Variants of a helical minibinder against a Virgibacillus YmaF family protein

The binder covers a surface of the Virgibacillus YmaF family protein made mostly of beta strands, where aromatic and aliphatic side chains lie among small residues, with loops at the margins. It is a 75-residue minibinder and meets this surface with its second and third helices. Every structure and outcome here is a prediction, with no measured affinity behind it.

Target sequence: MKENDRHTHAYFGATICEDGHTHLHLGVTGAAIESKDGHYHKVYGNTTFNDEHFHYYEAHTGPPIQLPDGYHIHYTEFKTKESNGHIHDIKGFTAASKY

Starting binder: DLGRRLKREALRIVEEAERMINRSRSNSLLVRHVRYMVRMHKEFVRNASVKNEFALKDALETVEQLKREVEEVLQ

Folding the sequences together gives this model.
């Protein structure tokens, strides 16, 4: 990571529909964290309140996926914390950002 | 009430971002991805309950960031 190591991304994702409901989530990642594969970001927060509950989540993005003109995105795939007797798998992407 | 104000402001911002990205005539993968993300965020805000203040606070912060990203892409 160079001098612009404070960049963040907006992100969006949804759980897979299970037990007749889904949750959505969105947020802004934490700042870039260097790794051997480039960098990643933390994502954490709460899903929407659906079916009388919500889930906490805390996870890391995958490594950068390059787009044209020096932009990149990250894939997210993780499990929520347990709530109301179950968990969800979440998949999504960040929006594009430069270093 | 707070939820209604949060939703109104978040919707205003994401709709402005949508108008901005939709003026682009580019077919680049970058612009298409950004347009997709703007559309997804708009749908979230439109469907969010005004009683879910946590989600709306997160949405407001996120669409503010997303709009800045749109501005940068379109420079």
């Amino acid at each position: 990571m160079k001098e612009n190591d404070r960049h963040t991304h907006a992100y969006f994702g949804a759980t897979i529909c299970e037990d007749g409901h889904t949750h959505l989530h969105l947020g802004v990642t934490g700042a870039a964290i260097e790794s051997k594969d480039g960098h990643y970001h933390k994502v954490y927060g709460n899903t929407t309140f659906n079916d009388e509950h919500f889930h906490y989540y805390e996870a890391h993005t995958g490594p950068p996926i390059q787009l044209p003109d020096g932009y990149h995105i990250h894939y997210t795939e993780f499990k929520t914390k347990e709530s109301n007797g179950h968990i969800h798998d979440i998949k999504g992407f960040t929006a594009a950002s430069k270093y | 009430d707070l939820g209604r104000r949060l939703k109104r402001e978040a919707l205003r911002i994401v709709e402005e971002a949508e108008r901005m990205i939709n003026r682009s005539r580019s077919n680049s993968l970058l612009v298409r991805h950004v347009r997709y993300m703007v559309r997804m965020h708009k749908e979230f805000v439109r469907n969010a309950s005004v009683k879910n203040e946590f989600a709306l606070k997160d949405a407001l912060e996120t669409v503010e960031q997303l709009k800045r990203e749109v501005e940068e892409v379109l420079q």

On binder helix 2, Leu29 and Leu30 rest against target Leu67 and Tyr71, while His33, Met37, Met40, His41 and Phe44 follow a path from target Phe93 past Phe12 to Leu26. On helix 3, Thr62, Gln65 and Glu69 hydrogen-bond to the target backbone at Gly27, Thr8 and Ala10, respectively. This design is the first lead.

The double mutation H33F and M40E is inferior to the starting design by the score. Binder His33 lies against target Ile73, Phe93 and Ala95 and hydrogen-bonds to the Thr94 backbone, while binder Met40 covers target Phe12. A phenylalanine side chain cannot make that bond, and glutamate brings charge to an aromatic contact. Either could be responsible, and the variant cannot be placed reliably on the target.

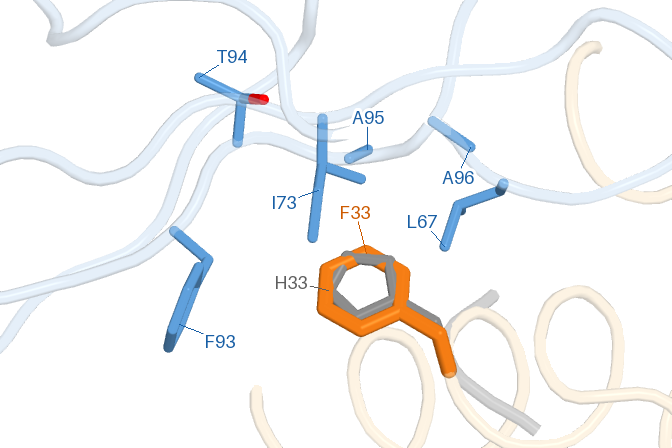
H33F near target Ile73, Phe93, Thr94 and Ala95, with the old side chain in gray, the new one in orange and target residues in blue. Throughout, dashed lines are the polar contacts of just the one model drawn; the description keeps to bonds found in a majority of the models.

N52F, in a binder loop, is predicted to be tolerated, ranking about level with the current lead. The asparagine only grazes target Thr48 and Phe49, whereas the new ring settles against Phe49. Elsewhere, binder Gln65 loses a hydrogen bond to target Thr8, which may offset the added packing. The mutation is not kept.

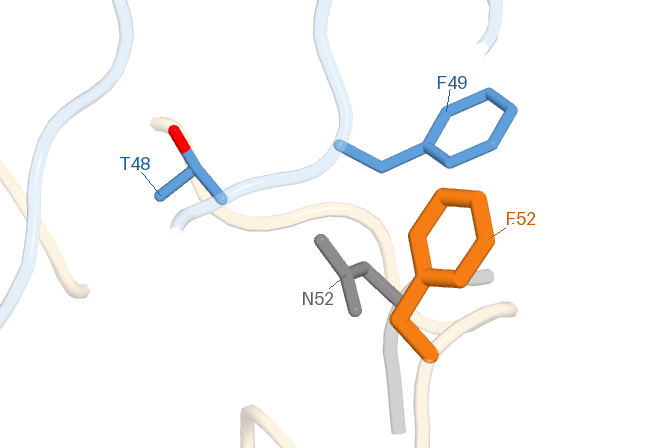
N52F beside target Thr48 and Phe49.

L30D is predicted to be damaging. On binder helix 2, Leu30 offers a nonpolar surface to target Tyr71. Aspartate is shorter and charged, probably a poor partner for that ring, although the variant's binding geometry is too uncertain to show this.

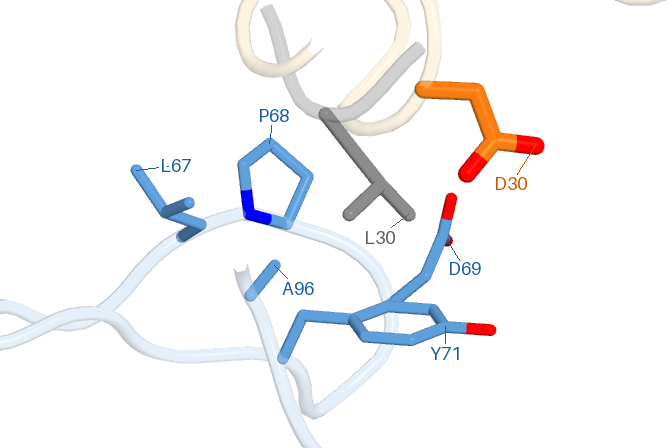
L30D with target Leu67, Pro68, Asp69 and Tyr71.

On helix 3, E69L is inferior by the score. Binder Glu69 hydrogen-bonds to the backbone of target Ala10, which a leucine side chain cannot do. No dependable complex emerges, so loss of that bond is an inferred cause.

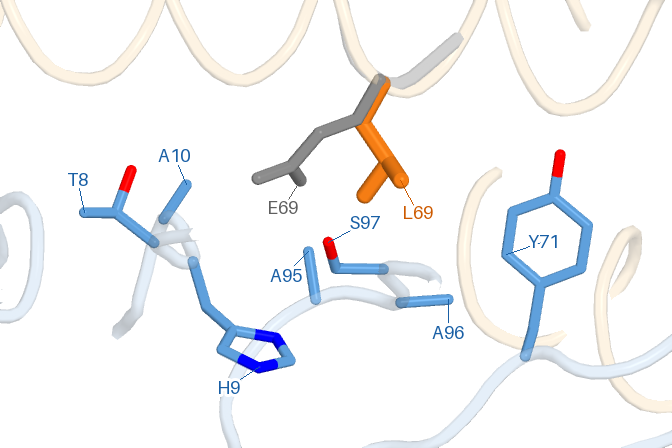
E69L laid onto the earlier design's pose, near target Thr8, His9 and Ala10.

E69S, at the same position, is also inferior to the current lead by the score. Serine can hydrogen-bond, but it may be too short to reach the target Ala10 backbone. Its placement is unresolved; taken with leucine, it suggests that both reach and polarity matter here.

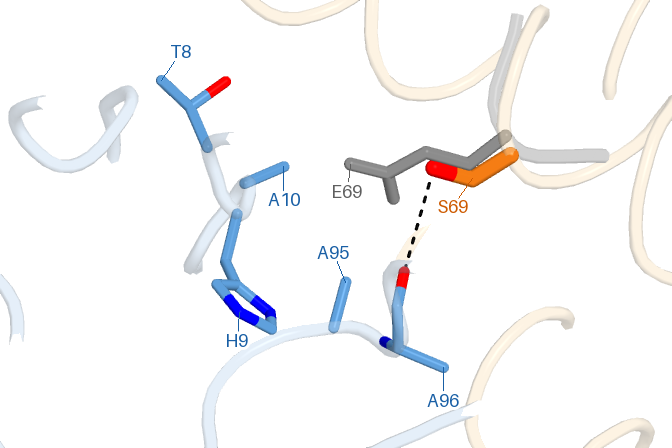
E69S with target Thr8, His9, Ala10 and Ala95.

The L30F variant is predicted to be damaging. Phenylalanine preserves the nonpolar character of binder Leu30 and could in principle stack with target Tyr71, yet it yields no trustworthy arrangement. The contact seems to depend on size and shape as well as hydrophobicity.

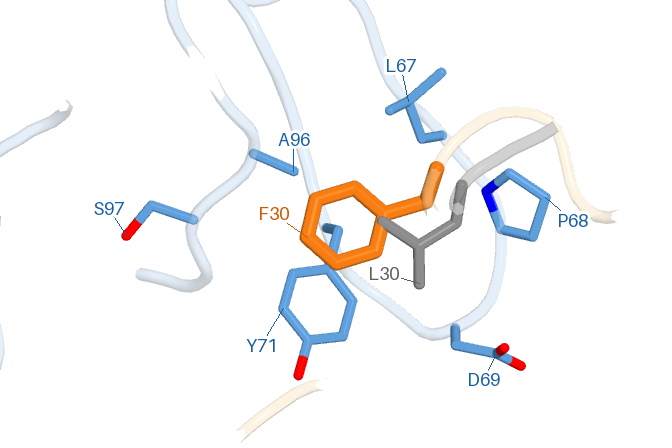
L30F superimposed on the earlier design's pose, with target Leu67, Pro68 and Tyr71.

By the score, M40Y is inferior to the current lead. The flexible binder Met40 lies against target Phe12, and a rigid ring with a polar tip may adapt less well to that neighbor. Where the tyrosine would sit remains uncertain.

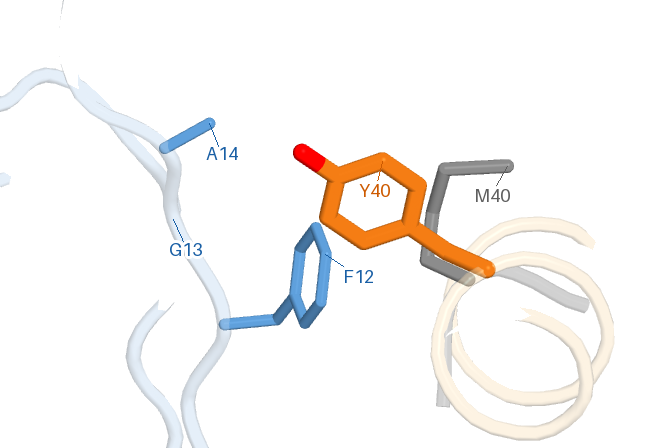
M40Y laid onto the earlier design's pose, beside target Phe12, Gly13 and Ala14.

Together, M37Q and H41A are predicted to be damaging. Binder Met37 nestles among target Tyr11, Phe12, Thr94 and Ala95, and binder His41 touches target Leu26 while hydrogen-bonding to the Tyr11 backbone. Glutamine makes the first position polar, and alanine removes the ring from the second. The variant has no well-defined placement, and the two effects cannot be separated. The starting design remains the lead.

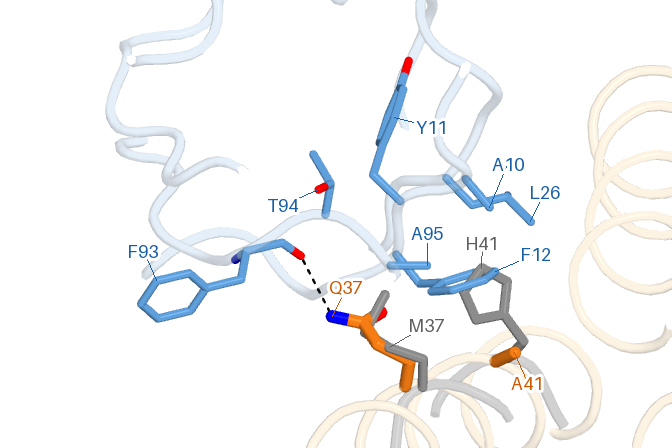
M37Q and H41A among target Tyr11, Phe12, Leu26, Thr94 and Ala95.

Q65K is superior by the score and becomes the current lead. Binder Gln65 hydrogen-bonds to both the backbone and side chain of target Thr8 and contacts Ala10 and Val28. Lysine retains these interactions in this model and also lies along target Thr8 and His9. Its long aliphatic stem plausibly supplies extra packing while its amine stays available to polar partners.

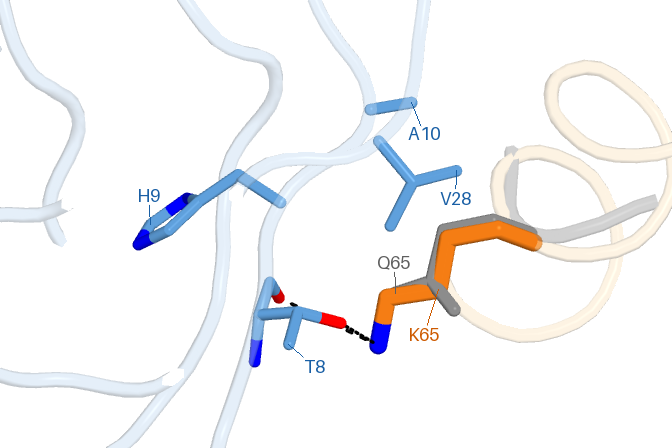
Q65K with target Thr8, His9, Ala10 and Val28.

Added to the Q65K lead, M37F is predicted to be damaging. Binder Met37 is here surrounded by target Tyr11, Phe12, Phe93, Thr94 and Ala95. Although that setting is rich in aromatics, an unbranched, flexible chain may fit between them where a ring cannot. The variant gives no reliable structure against which to check this.

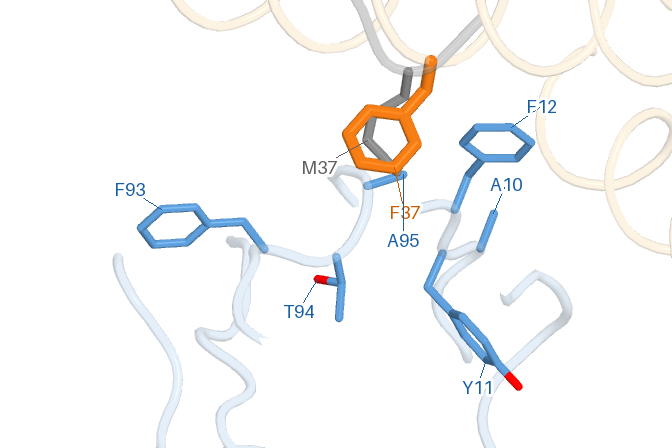
M37F among target Tyr11, Phe12, Phe93, Thr94 and Ala95.

The pair M37Y and D58F is far inferior by the score. Tyrosine replaces the closely surrounded binder Met37, and phenylalanine replaces binder Asp58, which only brushes target Leu26. The complex is not predicted with confidence. A poor fit for a ring at position 37 would agree with M37F, but the size of the drop cannot be assigned to either mutation.

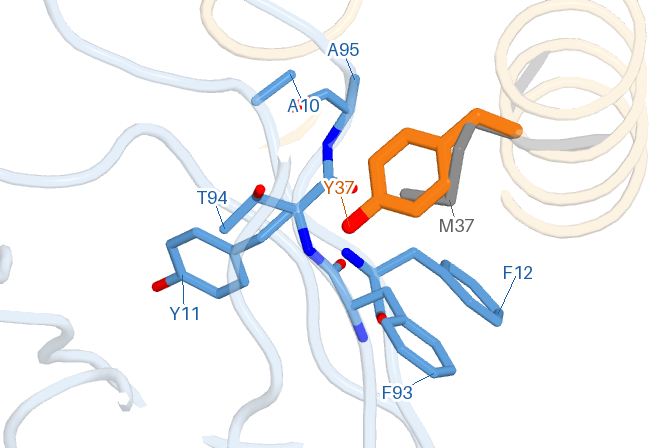
M37Y overlaid on the earlier design's pose, with target Tyr11, Phe12 and Phe93.

T62S is predicted to be tolerated, with essentially no change in rank. Binder Thr62 sits against target Ala10, Leu26 and Gly27 and hydrogen-bonds to the Gly27 backbone. Serine keeps the bond and the Gly27 contact but gives up the other packing, and binder His41 loses its bond to the target Tyr11 backbone. The hydroxyl therefore seems more important than the methyl group. The current lead keeps threonine.

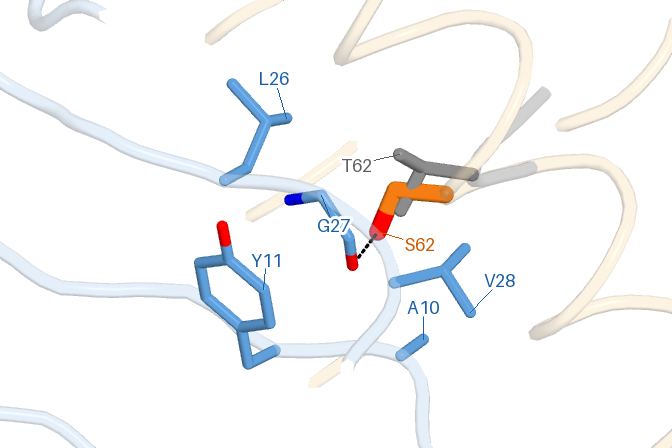
T62S near target Ala10, Leu26 and Gly27.

V34T, on helix 2, is predicted to be advantageous and joins Q65K in the current lead. The mutation exchanges a methyl for a hydroxyl with little change in shape. Both side chains make only glancing contact with target Ala96, so the contacts do not explain the gain.

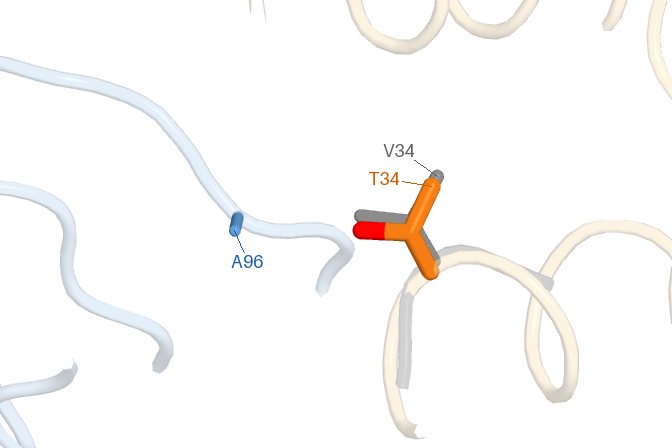
V34T beside target Ala96.

Combining Y36F with T62S gives a variant far superior by the score, and both mutations are carried forward. Binder Tyr36 has no consistent target contact, while Phe36 just reaches target Phe93. Binder Ser62 holds the bond to the target Gly27 backbone and stays against Leu26 and Gly27, but leaves Ala10. Binder His41 loses its bond to target Tyr11, and both it and binder Phe44 lose contact with target Phe12. These changes do not account for so large a gain. Since T62S alone is neutral in the earlier lead, Y36F or the combination may be responsible, but Y36F is not tested by itself.

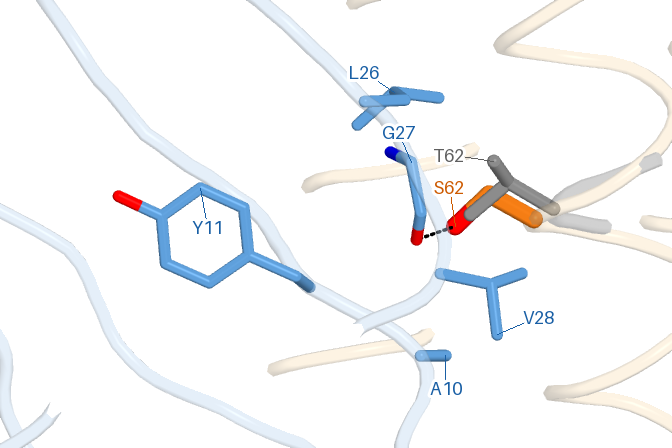
T62S with target Ala10, Tyr11, Leu26, Gly27 and Val28.

L30Y is predicted to be severely damaging. It replaces the binder leucine that meets target Tyr71 with a larger, hydroxyl-bearing ring, and the variant finds no convincing position on the target. As with phenylalanine, aromatic bulk appears to suit this site poorly.

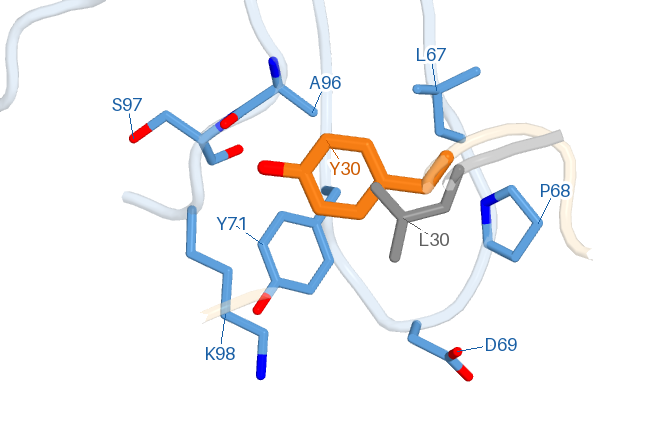
L30Y laid onto the earlier design's pose, near target Leu67, Pro68, Asp69 and Tyr71.

With L30D and V73F together, the design is far inferior by the score. Binder Asp30 still touches target Tyr71 and also meets Leu67 and Pro68, but its negative charge lies close to target Asp69. Binder Phe73 contacts target Tyr71 as the valine does. Binder Leu29 and His33 gain contact with target Pro68 and Ala95, respectively, while the backbone of binder Glu72 loses its hydrogen bond to target Tyr71. Repulsion and the lost bond may outweigh the added packing. That fits the result for L30D alone, though V73F may contribute.

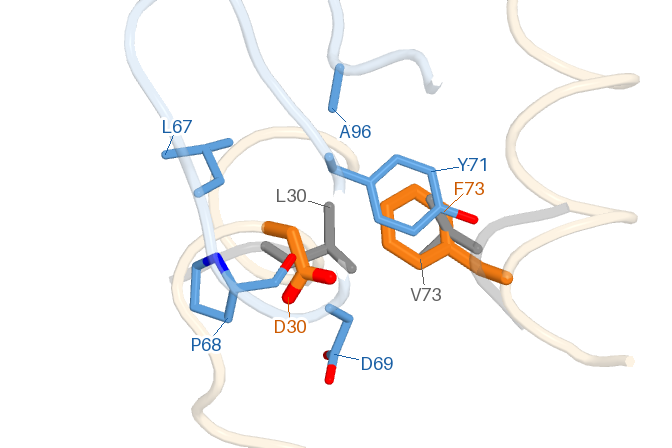
L30D and V73F with target Leu67, Pro68, Asp69 and Tyr71.

K65I paired with E69K is predicted to be damaging. In the current lead, binder Lys65 lies against target Thr8, His9, Ala10 and Val28, and isoleucine retains only Ala10 and Val28. Binder Lys69 gives up the glutamate's bond to the target Ala10 backbone, bonding instead to the Thr8 backbone and to Ser97, which it also rests against. The new bonds apparently do not compensate for what is lost, though neither mutation is isolated. Neither is kept.

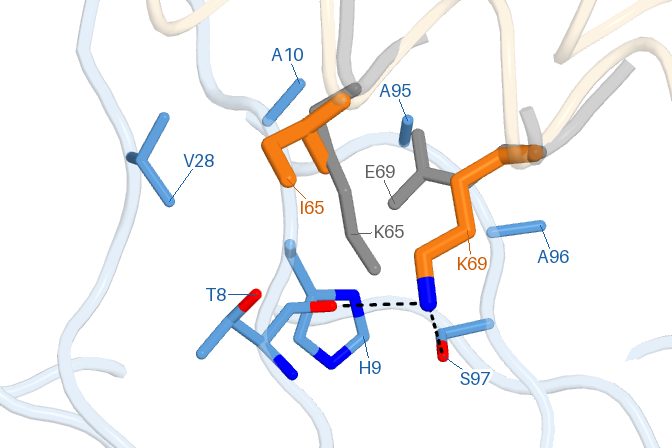
K65I and E69K with target Thr8, His9, Ala10, Val28 and Ser97.

The best design overall carries V34T, Y36F, T62S and Q65K. It is far superior to the start by the score, and its interface is predicted with confidence.

Final binder: DLGRRLKREALRIVEEAERMINRSRSNSLLVRHTRFMVRMHKEFVRNASVKNEFALKDALESVEKLKREVEEVLQ

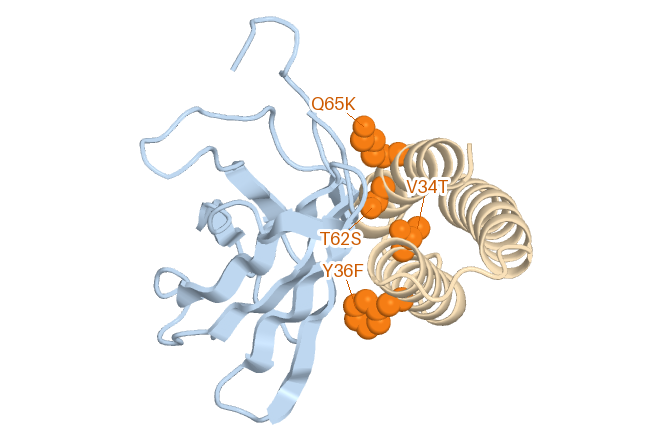
The whole final complex, with the target in pale blue, the binder in pale orange and the side chains that differ from the start as orange spheres.

The predictions favor a binder that covers this target's nonpolar strand residues with side chains of well-matched size. On helix 2, that means leucine at position 30 against target Tyr71, methionine at 37 among target Tyr11, Phe12 and Phe93, and methionine at 40 over target Phe12. Binder His33 bonds to the target Thr94 backbone, and binder His41 and Phe44 cover target Leu26, although their individual importance is untested. Threonine at 34 is favored at the fringe, as is phenylalanine at 36 when paired with serine at 62, for reasons the contacts leave open.

On helix 3, the predictions favor polar side chains with suitable reach: a small hydroxyl at 62 for the target Gly27 backbone, lysine at 65 along target Thr8 and His9, and glutamate at 69 for the target Ala10 backbone. They disfavor aromatic rings at binder positions 30, 37 and 40, negative charge at 30 near target Asp69, and short or nonpolar replacements for binder Glu69.